Changes to an antibody Fv against a bacterial DUF3168 domain-containing protein

The starting design was an antibody Fv that lay across a helix of a bacterial DUF3168 domain-containing protein and reached onto the neighbouring strands. All structures here were modelled, and whether a change strengthened, weakened or maintained binding was decided by computation, not measurement.

The target: MNDYNILQALRGVYVTSTTTTSDNTSYIDPPESFSPYGKPLWFDEDFIPATSDTMGKTKQSGDSDRGIYQITVYTPINVGDYGKSMSDAVSAIKAVFFNGASNVYQGQKVDILDVTAQGQSENESWVRRIISINYLTFSTR

The starting design: VH: EVQLVESGGGLVQPGGSLRLSCAASGFTKKSLYDSWVRQAPGKGLEWVANIYGVPGDKYYLDSLKGRFTISRDNAKNSLYLQMNSLRAEDTAVYYCARASQFAQNALDPWGQGTLVTVSS VL: DIQMTQSPSSLSASVGDRVTITCRASQGIDNDLAWYQQKPGKAPKLLLYAASKLHSGVPSRFSGSGSGTDFTLTISSLQPEDFATYYCQQSWSEAWTFGQGTKVEIK

Predicted complex (target, then binder):
Amino acid sequence: MNDYNILQALRGVYVTSTTTTSDNTSYIDPPESFSPYGKPLWFDEDFIPATSDTMGKTKQSGDSDRGIYQITVYTPINVGDYGKSMSDAVSAIKAVFFNGASNVYQGQKVDILDVTAQGQSENESWVRRIISINYLTFSTR
Amino acid sequence: EVQLVESGGGLVQPGGSLRLSCAASGFTKKSLYDSWVRQAPGKGLEWVANIYGVPGDKYYLDSLKGRFTISRDNAKNSLYLQMNSLRAEDTAVYYCARASQFAQNALDPWGQGTLVTVSS
Amino acid sequence: DIQMTQSPSSLSASVGDRVTITCRASQGIDNDLAWYQQKPGKAPKLLLYAASKLHSGVPSRFSGSGSGTDFTLTISSLQPEDFATYYCQQSWSEAWTFGQGTKVEIK
């Protein structure tokens, strides 16, 4: 199992969304620094692979290779559109991450299990929602 | 409906070069892979190259590495194939096609193809 | 590279016949297999993906099965518009490959 290939397979699906642009996502370790200033919409990527506890590790039947790919959606506070831009962005991400969506990157297959969106939260600059994308991948053949 | 249209084919001598283009028109969505596939006269389909959406990794049929280069211009929604050091066996109809998670990386849609003839 | 081998290379059949085409991968590809139909002078059209899922607008007389290395395309009752060449294709590896094709001709 290769975490980078899993992440790349998930990113490939993410970038097919109509809401993503060349400069509106804060990727893990990007080639250029990211700035949210002035953006009406931007996203943050997080990758949470499922791992076995290495202390006292035992072989478990059904080698579970589940993980979470997180996309956090940000819109500016006080936009005045009654949540439309946030709602549209969340819907656009869910449209490409659906149950049964699948990709393979460099021999690593990922299958999308479910997609959930957390309730809205805010800080002094941003409204945000966290989209959790549960995926399955295989560690052995 | 997305339509893909190839251009840039024609007659070229062995050792020459051509650049193929594939333009998308109509309602377009982004894809996981953009592909070139070729078909020699009377022969089957042969995959040529892929380009992936992020970070733009490129994959080629082994026998074509070093001679062919796939590239993409996202602003123009266009795909390219630069073909150098052309040989008679490169004579084929060249199709562009797209793959997405909606069909588990099956190729849909396809362009109508552009003919490349390599002949002295 | 993963080699994709189709059988038969060609076949002759009559309208109404049940037609079966097989495709074998040189290594396991899970269900990352597609079937295409191509008529002379036309681009290929997607028939099935994920080995068995019907693409939008494809008639239900087309079906597919298999997983791993062995795959089958079946046309339950051949129609006049089904005389064409059929290709399987794997999308599991970095280098995608097609089978050599199966030409379905009028008997």
């Amino acid at each position: 199992m290769n975490d980078y290939n899993i992440l790349q397979a998930l990113r490939g699906v993410y970038v097919t969304s109509t809401t993503t642009t060349s400069d509106n996502t804060s990727y893990i370790d990007p080639p250029e620094s990211f700035s949210p200033y002035g953006k009406p919409l931007w996203f943050d990527e997080d990758f949470i692979p499922a791992t076995s506890d290495t202390m006292g590790k035992t072989k478990q039947s059904g080698d579970s290779d589940r993980g979470i790919y997180q996309i956090t959606v940000y819109t500016p506070i006080n936009v005045g559109d009654y949540g439309k831009s946030m709602s549209d962005a969340v819907s656009a991400i869910k449209a490409v991450f659906f149950n049964g969506a699948s990709n393979v990157y460099q021999g690593q297959k990922v299958d999308i299990l479910d997609v959930t969106a957390q309730g809205q939260s805010e800080n002094e600059s941003w409204v945000r929602r966290i989209i959790s994308i549960n995926y399955l991948t295989f560690s052995t053949r | 409906e997305v339509q893909l249209v190839e251009s840039g084919g024609g007659l070229v001598q062995p050792g020459g070069s051509l650049r193929l283009s594939c333009a998308a028109s109509g309602f377009t969505k982004k894809s996981l892979y953009d592909s070139w596939v070729r078909q020699a006269p009377g022969k089957g389909l042969e995959w040529v190259a892929n380009i992936y959406g992020v970070p733009g990794d490129k994959y080629y049929l082994d026998s074509l590495k070093g001679r062919f280069t796939i590239s993409r211009d996202n602003a123009k929604n266009s795909l390219y194939l630069q073909m150098n050091s052309l040989r008679a066996e490169d004579t084929a109809v060249y199709y562009c096609a797209r793959a997405s998670q909606f069909a588990q990386n099956a190729l849909d849609p396809w362009g109508q193809g552009t003919l490349v003839t390599v002949s002295s | 590279d993963i080699q994709m081998t189709q059988s038969p290379s060609s076949l002759s059949a009559s309208v109404g016949d049940r037609v079966t085409i097989t495709c074998r991968a040189s290594q396991g590809i899970d269900n990352d297999l597609a079937w295409y139909q191509q008529k002379p002078g036309k681009a290929p059209k997607l028939l099935l993906y994920a080995a068995s899922k019907l693409h939008s607008g494809v008639p239900s007389r087309f079906s597919g099965s298999g997983s791993g290395t062995d795959f089958t395309l079946t046309i339950s009752s051949l129609q006049p518009e089904d005389f064409a060449t059929y290709y399987c294709q794997q999308s599991w590896s970095e280098a995608w490959t097609f089978g050599q094709g199966t030409k379905v001709e009028i008997k």

Residues are numbered sequentially along each chain, not by an antibody convention. Binder residues are labelled heavy or light, and all others belong to the target.

Heavy CDR1 and CDR2 covered the target helix from Gln8 to Thr16, with heavy Leu32 resting on Gly12, Val13, Thr16 and Asn103. Heavy CDR3 reached Phe98 and the strand beginning at Ala101. Along that strand and the loop beyond it, heavy Asn105, Asp57 and Tyr59 hydrogen-bonded to Asn103, Tyr105 and Gln106, respectively. Light CDR1 gathered around Lys109, while light Trp92 lay against Val104 and Lys109. Each mutant was built on and compared with the reference, meaning the best design up to that point.

1. The first change was heavy Lys30→Val, in CDR1. The lysine lay against the target's Thr16 and hydrogen-bonded to Thr20, including its backbone. The change was predicted to impair binding severely. The mutant could not be placed on the target with confidence. A short, nonpolar valine probably could neither reach the Thr20 loop nor supply its hydrogen bonds.

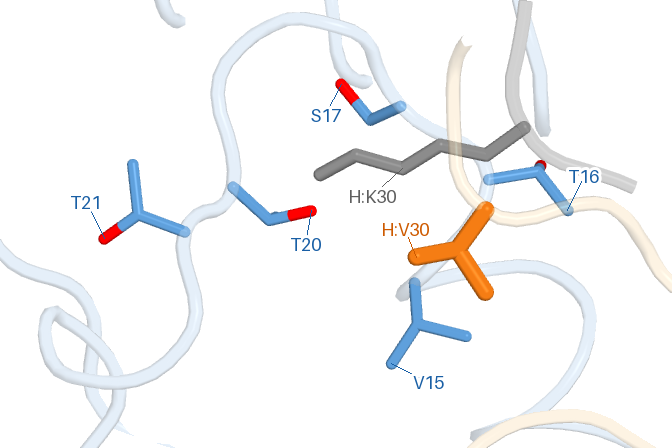
Heavy Lys30→Val laid onto the reference pose near the target's Thr16 and Thr20, with the old side chain gray, the new one orange and target residues blue. The close-ups each come from a single predicted structure, whose polar contacts are dashed; only those that persist from model to model count as bonds in the text.

2. Heavy Lys30→Ile put a somewhat larger hydrophobic residue at the same contact with Thr16 and Thr20. This too was predicted to impair binding greatly. Again no reliable pose emerged. Extra carbon did not make up for the lysine, which suggested that its reach and polar tip both mattered.

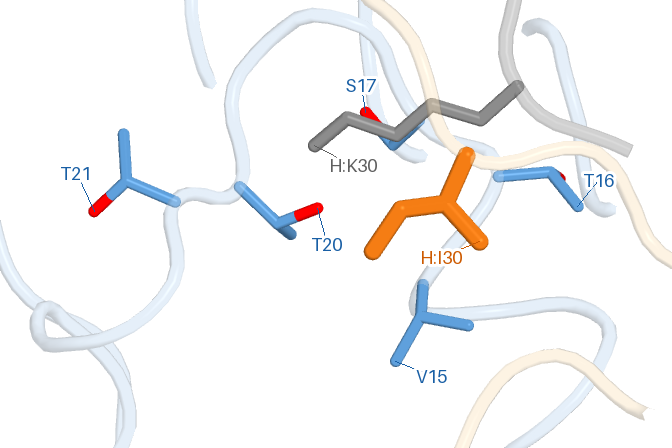
Heavy Lys30→Ile laid onto the reference pose beside the target's Thr16, Ser17 and Thr20.

3. Heavy Tyr33→Asn changed a CDR1 residue that hydrogen-bonded to the backbone of the target's Val104. Binding was predicted to be heavily impaired. The modelled complex was too uncertain to yield contacts. Asparagine can form hydrogen bonds, but it may have been too short to reach the strand or to fill the space left by the ring.

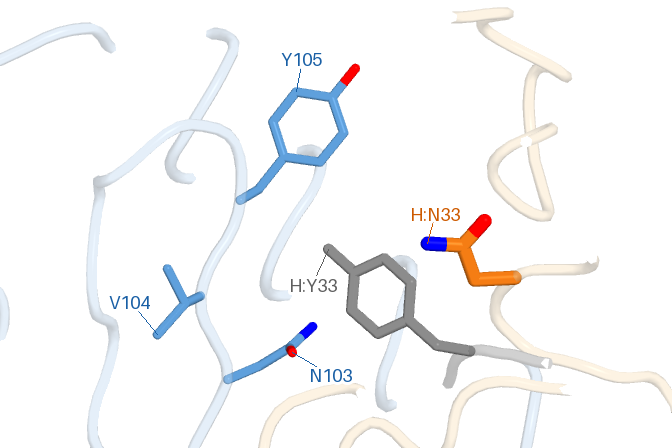
Heavy Tyr33→Asn beside the target's Asn103, Val104 and Tyr105.

4. Light Asp30→Asn altered a CDR1 residue that formed a salt bridge with the target's Lys109. The prediction was for sharply impaired binding. No dependable pose was found. Because asparagine has nearly the shape of aspartate, the missing negative charge was the likeliest cause.

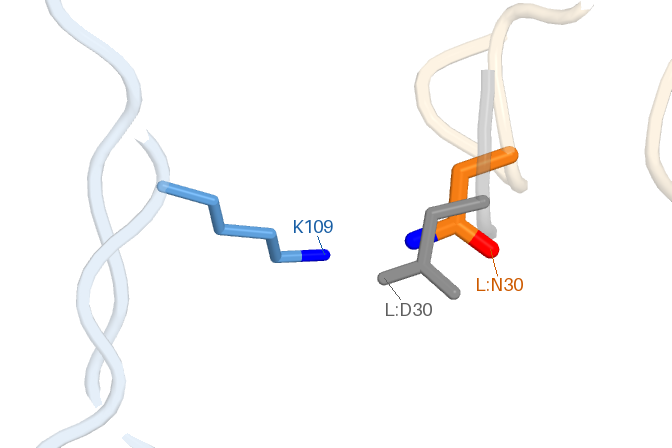
Light Asp30→Asn and the target's Lys109.

5. Heavy Ser31→Thr added a methyl group to a CDR1 residue that only grazed the target's Thr16. The change was predicted to impair binding by a wide margin. The mutant had no trustworthy pose, and so faint an original contact did not explain the result. Branching near the backbone might have disturbed the loop.

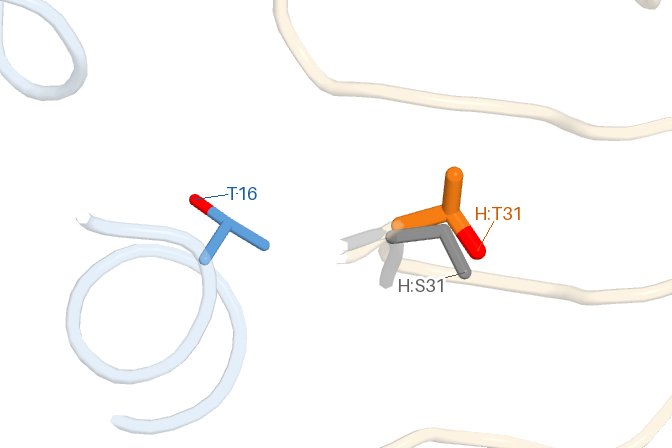
Heavy Ser31→Thr near the target's Thr16.

6. Heavy Gln101→Val was a change in CDR3. The glutamine rested on the target's Val13, Phe98 and Ala101, and hydrogen-bonded to Thr16 and the backbone of Val96. The mutant was predicted to improve binding and became the reference. Valine kept the packing and gave up the hydrogen bonds. Elsewhere, light Trp92 gained contact with the target's Phe138 and Thr140, while heavy Tyr33 lost its bond to Val104. A compact hydrophobic side chain probably suited this largely nonpolar patch better than an amide, which is costly to strip of water.

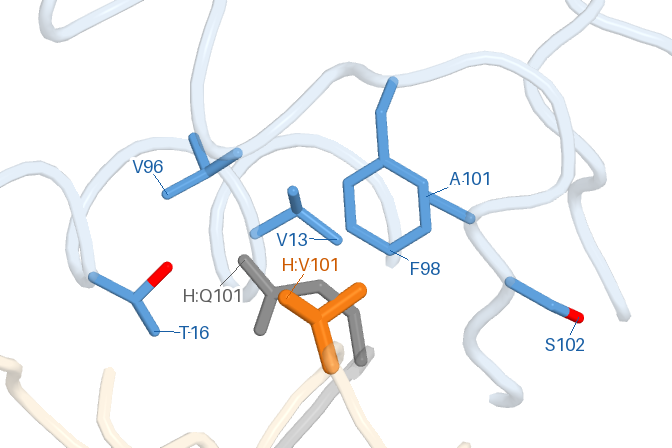
Heavy Gln101→Val among the target's Val13, Thr16, Val96, Phe98 and Ala101.

7. Light Asn31→Asp introduced a charge where the CDR1 asparagine hydrogen-bonded to the target's Lys109. Predicted binding was essentially unchanged, and the reference kept asparagine. The hydrogen bond became a salt bridge. With light Asp30 and Asp32 already paired with that lysine, repulsion among the acids may have offset the added attraction.

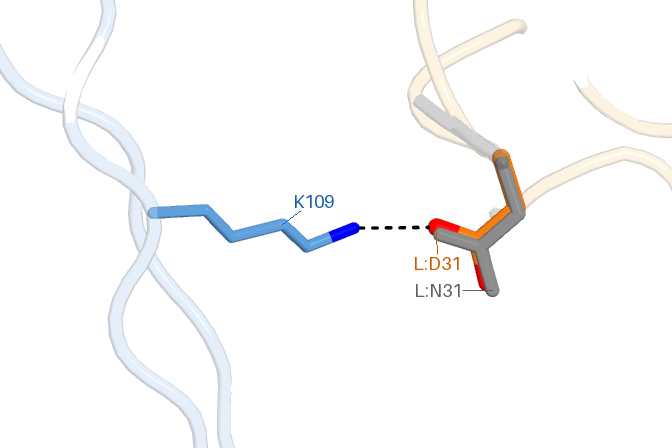
Light Asn31→Asp and the target's Lys109.

8. Heavy Val54→Phe enlarged a CDR2 residue that sat against the target's Arg11 and Val15 and bonded to Gln8 through its own backbone. This was predicted to improve binding, and it joined heavy Val101 in the reference. Phenylalanine retained those contacts and also reached the target's Tyr27, although heavy Val101 lost touch with Ala101. The broad ring seemed to span a surface from helix to loop that valine had only partly covered.

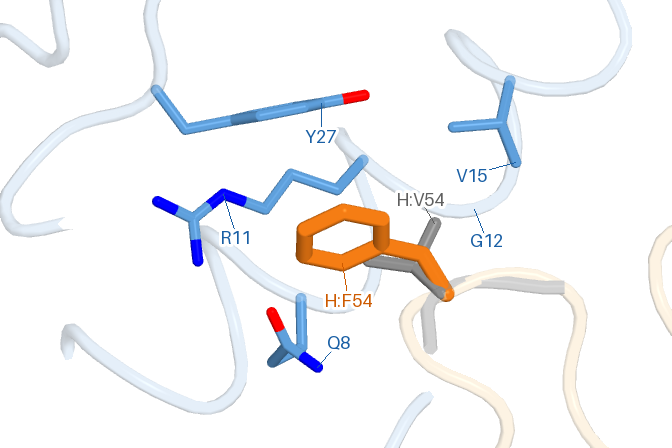
Heavy Val54→Phe with the target's Gln8, Arg11, Val15 and Tyr27.

9. Heavy Phe54→Asn replaced the ring lying on Arg11, Val15 and Tyr27 with a small amide. Binding was predicted to be badly impaired. The pose could no longer be assigned with confidence. Asparagine presumably offered too little nonpolar surface for this patch.

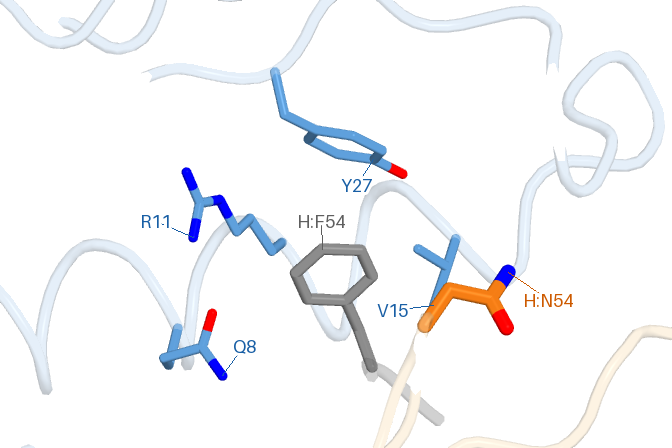
Heavy Phe54→Asn near the target's Gln8, Arg11, Val15 and Tyr27.

10. Light Asp32→Tyr exchanged another CDR1 salt-bridge partner of the target's Lys109 for an aromatic residue. The exchange was predicted to impair binding. Tyrosine settled against Val104 instead, and the interface shifted. Heavy Tyr59, Val101 and Phe102 picked up packing with Gln106, Asn103 and Val96, respectively, but heavy Leu32 came away from Val13, Thr16 and Asn103. The gains apparently did not repay the lost charge pair and the looser hold on the helix.

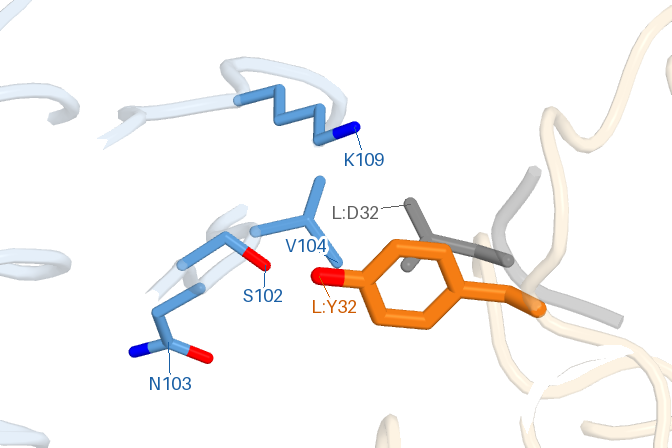
Light Asp32→Tyr with the target's Asn103, Val104 and Lys109.

11. Heavy Phe54→Leu put a branched aliphatic side chain in place of the ring on Arg11, Val15 and Tyr27. Impaired binding was predicted. Leucine preserved the backbone bond to Gln8 and still touched Val15 and Tyr27, but not Arg11. A flat ring was probably better able to lie along the arginine while covering the rest.

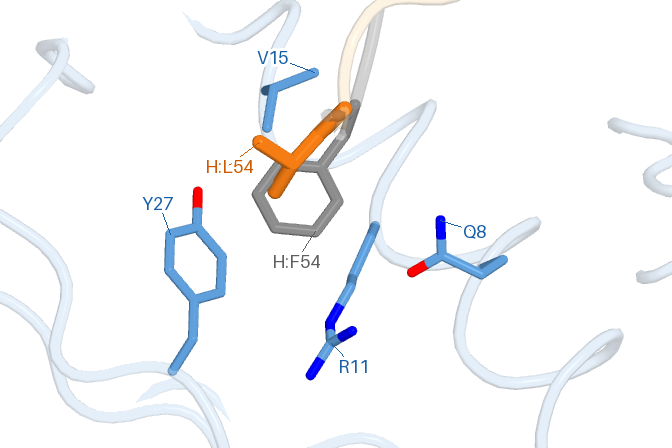
Heavy Phe54→Leu beside the target's Gln8, Arg11, Val15 and Tyr27.

12. Heavy Phe54→Ile placed leucine's isomer at the same site, where phenylalanine also made the backbone bond to Gln8. It was likewise predicted to impair binding, so phenylalanine stayed. Isoleucine held Arg11 and Val15 but lost Tyr27 and the backbone bond. Hydrophobicity alone seemed insufficient, since of the residues tried only phenylalanine covered the whole patch.

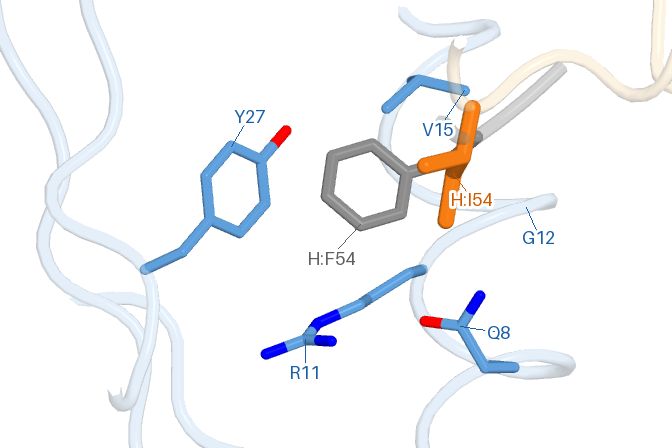
Heavy Phe54→Ile beside the target's Arg11, Gly12, Val15 and Tyr27.

13. Heavy Phe102→Tyr added a hydroxyl to the CDR3 ring that leaned on the target's Phe98. Binding was predicted to stay about the same, and the change was not kept. Tyrosine maintained the ring contact and added a hydrogen bond to the backbone of Ala95. That bond may merely have replaced one with water.

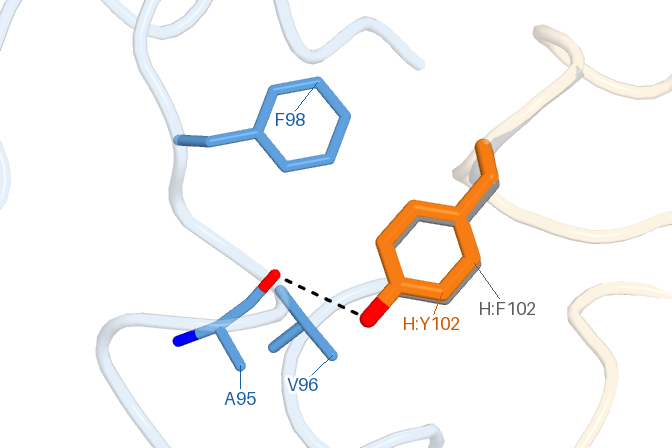
Heavy Phe102→Tyr with the target's Ala95, Val96 and Phe98.

14. Heavy Tyr52→Gln changed a CDR2 residue that lay on the target's Gly12 and Tyr105 and hydrogen-bonded to Asn103 and the backbone of Gln8. This was predicted to impair binding drastically. No credible pose remained. Glycine leaves room on a helix for a ring to come close, and flexible glutamine probably could not fill that space while linking helix to strand.

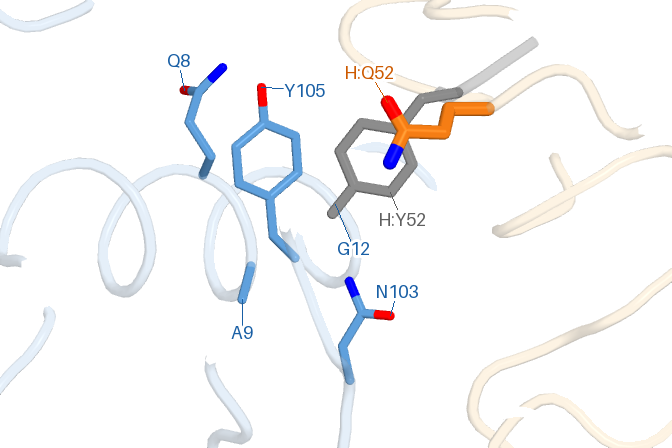
Heavy Tyr52→Gln among the target's Gln8, Gly12, Asn103 and Tyr105.

15. Heavy Lys29→Tyr changed a CDR1 residue that had no lasting contact with the target. It was predicted to improve binding and was carried into the reference. Tyrosine nestled against the target's Thr18, Ala95 and Val96, and heavy Lys30 gained a backbone-to-backbone hydrogen bond with Thr16. The ring probably extended the interface onto unused surface and steadied the loop.

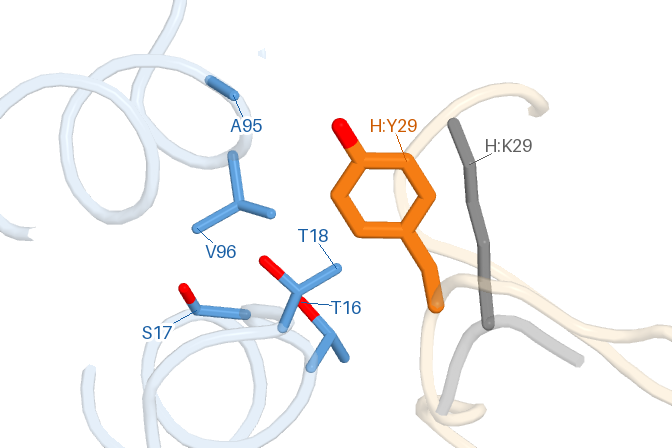
Heavy Lys29→Tyr with the target's Thr16, Thr18, Ala95 and Val96.

16. Light Asn31→Phe substituted a nonpolar ring for the amide that hydrogen-bonded to the target's Lys109. Binding was predicted to be strongly impaired. Phenylalanine only brushed the lysine, while light Asp30 lost its packing against Lys109 and light Glu94 lost its contact with Gln106. As asparagine and aspartate had fared alike, this position appeared to need a small side chain able to accept a hydrogen bond.

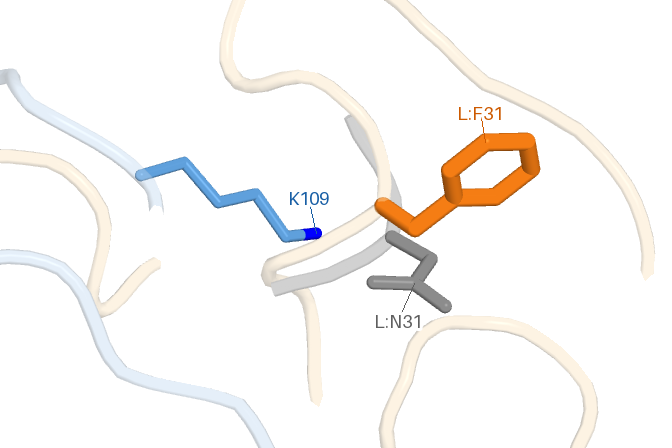
Light Asn31→Phe and the target's Lys109.

17. Light Ser91→Asp put a charge on a CDR3 residue in marginal contact with the target's Val104. The change was predicted to impair binding substantially. The aspartate found no steady partner on the target. Light Trp92 traded Thr140 for Arg141, light Asp30 lost its packing on Lys109, and heavy Gln104 gained a bond to the backbone of the target's Gly100. An unpaired charge may have unsettled the nearby loops, though the contacts did not establish this.

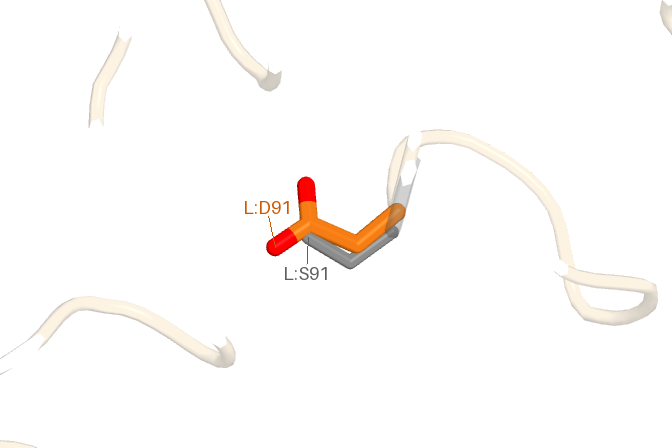
Light Ser91→Asp, with no target residue near enough to be drawn.

The best design overall was mutant 15, which carried heavy Lys29→Tyr + Val54→Phe + Gln101→Val and the original light chain. It was predicted to improve binding greatly over the starting design, and its interface was modelled with confidence.

Its sequence: VH: EVQLVESGGGLVQPGGSLRLSCAASGFTYKSLYDSWVRQAPGKGLEWVANIYGFPGDKYYLDSLKGRFTISRDNAKNSLYLQMNSLRAEDTAVYYCARASVFAQNALDPWGQGTLVTVSS VL: DIQMTQSPSSLSASVGDRVTITCRASQGIDNDLAWYQQKPGKAPKLLLYAASKLHSGVPSRFSGSGSGTDFTLTISSLQPEDFATYYCQQSWSEAWTFGQGTKVEIK

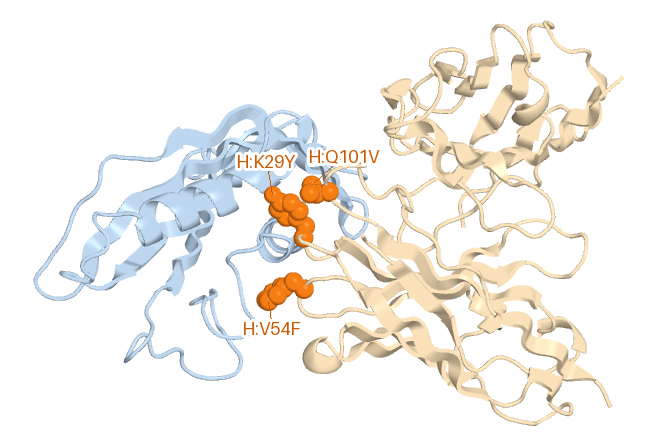
The whole final complex, with the target pale blue, the binder pale orange and the side chains that differ from the start as orange spheres.

For this target, the predictions favored nonpolar packing around the helix, shaped to each site. They preferred an aromatic ring at heavy 54 across Arg11, Val15 and Tyr27, tyrosine at heavy 29 on Thr18, Ala95 and Val96, and a compact valine at heavy 101 against Val13, Val96 and Phe98. Either phenylalanine or tyrosine served at heavy 102.

They also favored retaining the polar anchors: heavy Lys30 at the Thr20 loop, heavy Tyr52 between helix and strand, and light Asp30 and Asp32 at Lys109, with asparagine or aspartate at light 31. Heavy Tyr33 and Ser31 were best left alone on the evidence available, although the tyrosine's hydrogen bond did not persist. The changes to avoid were short hydrophobic residues at heavy 30, smaller replacements for the rings at heavy 52 and 54, loss of charge or added aromatic bulk around Lys109, and an acid at light 91. An extra hydrogen bond or salt bridge did not by itself improve predicted binding.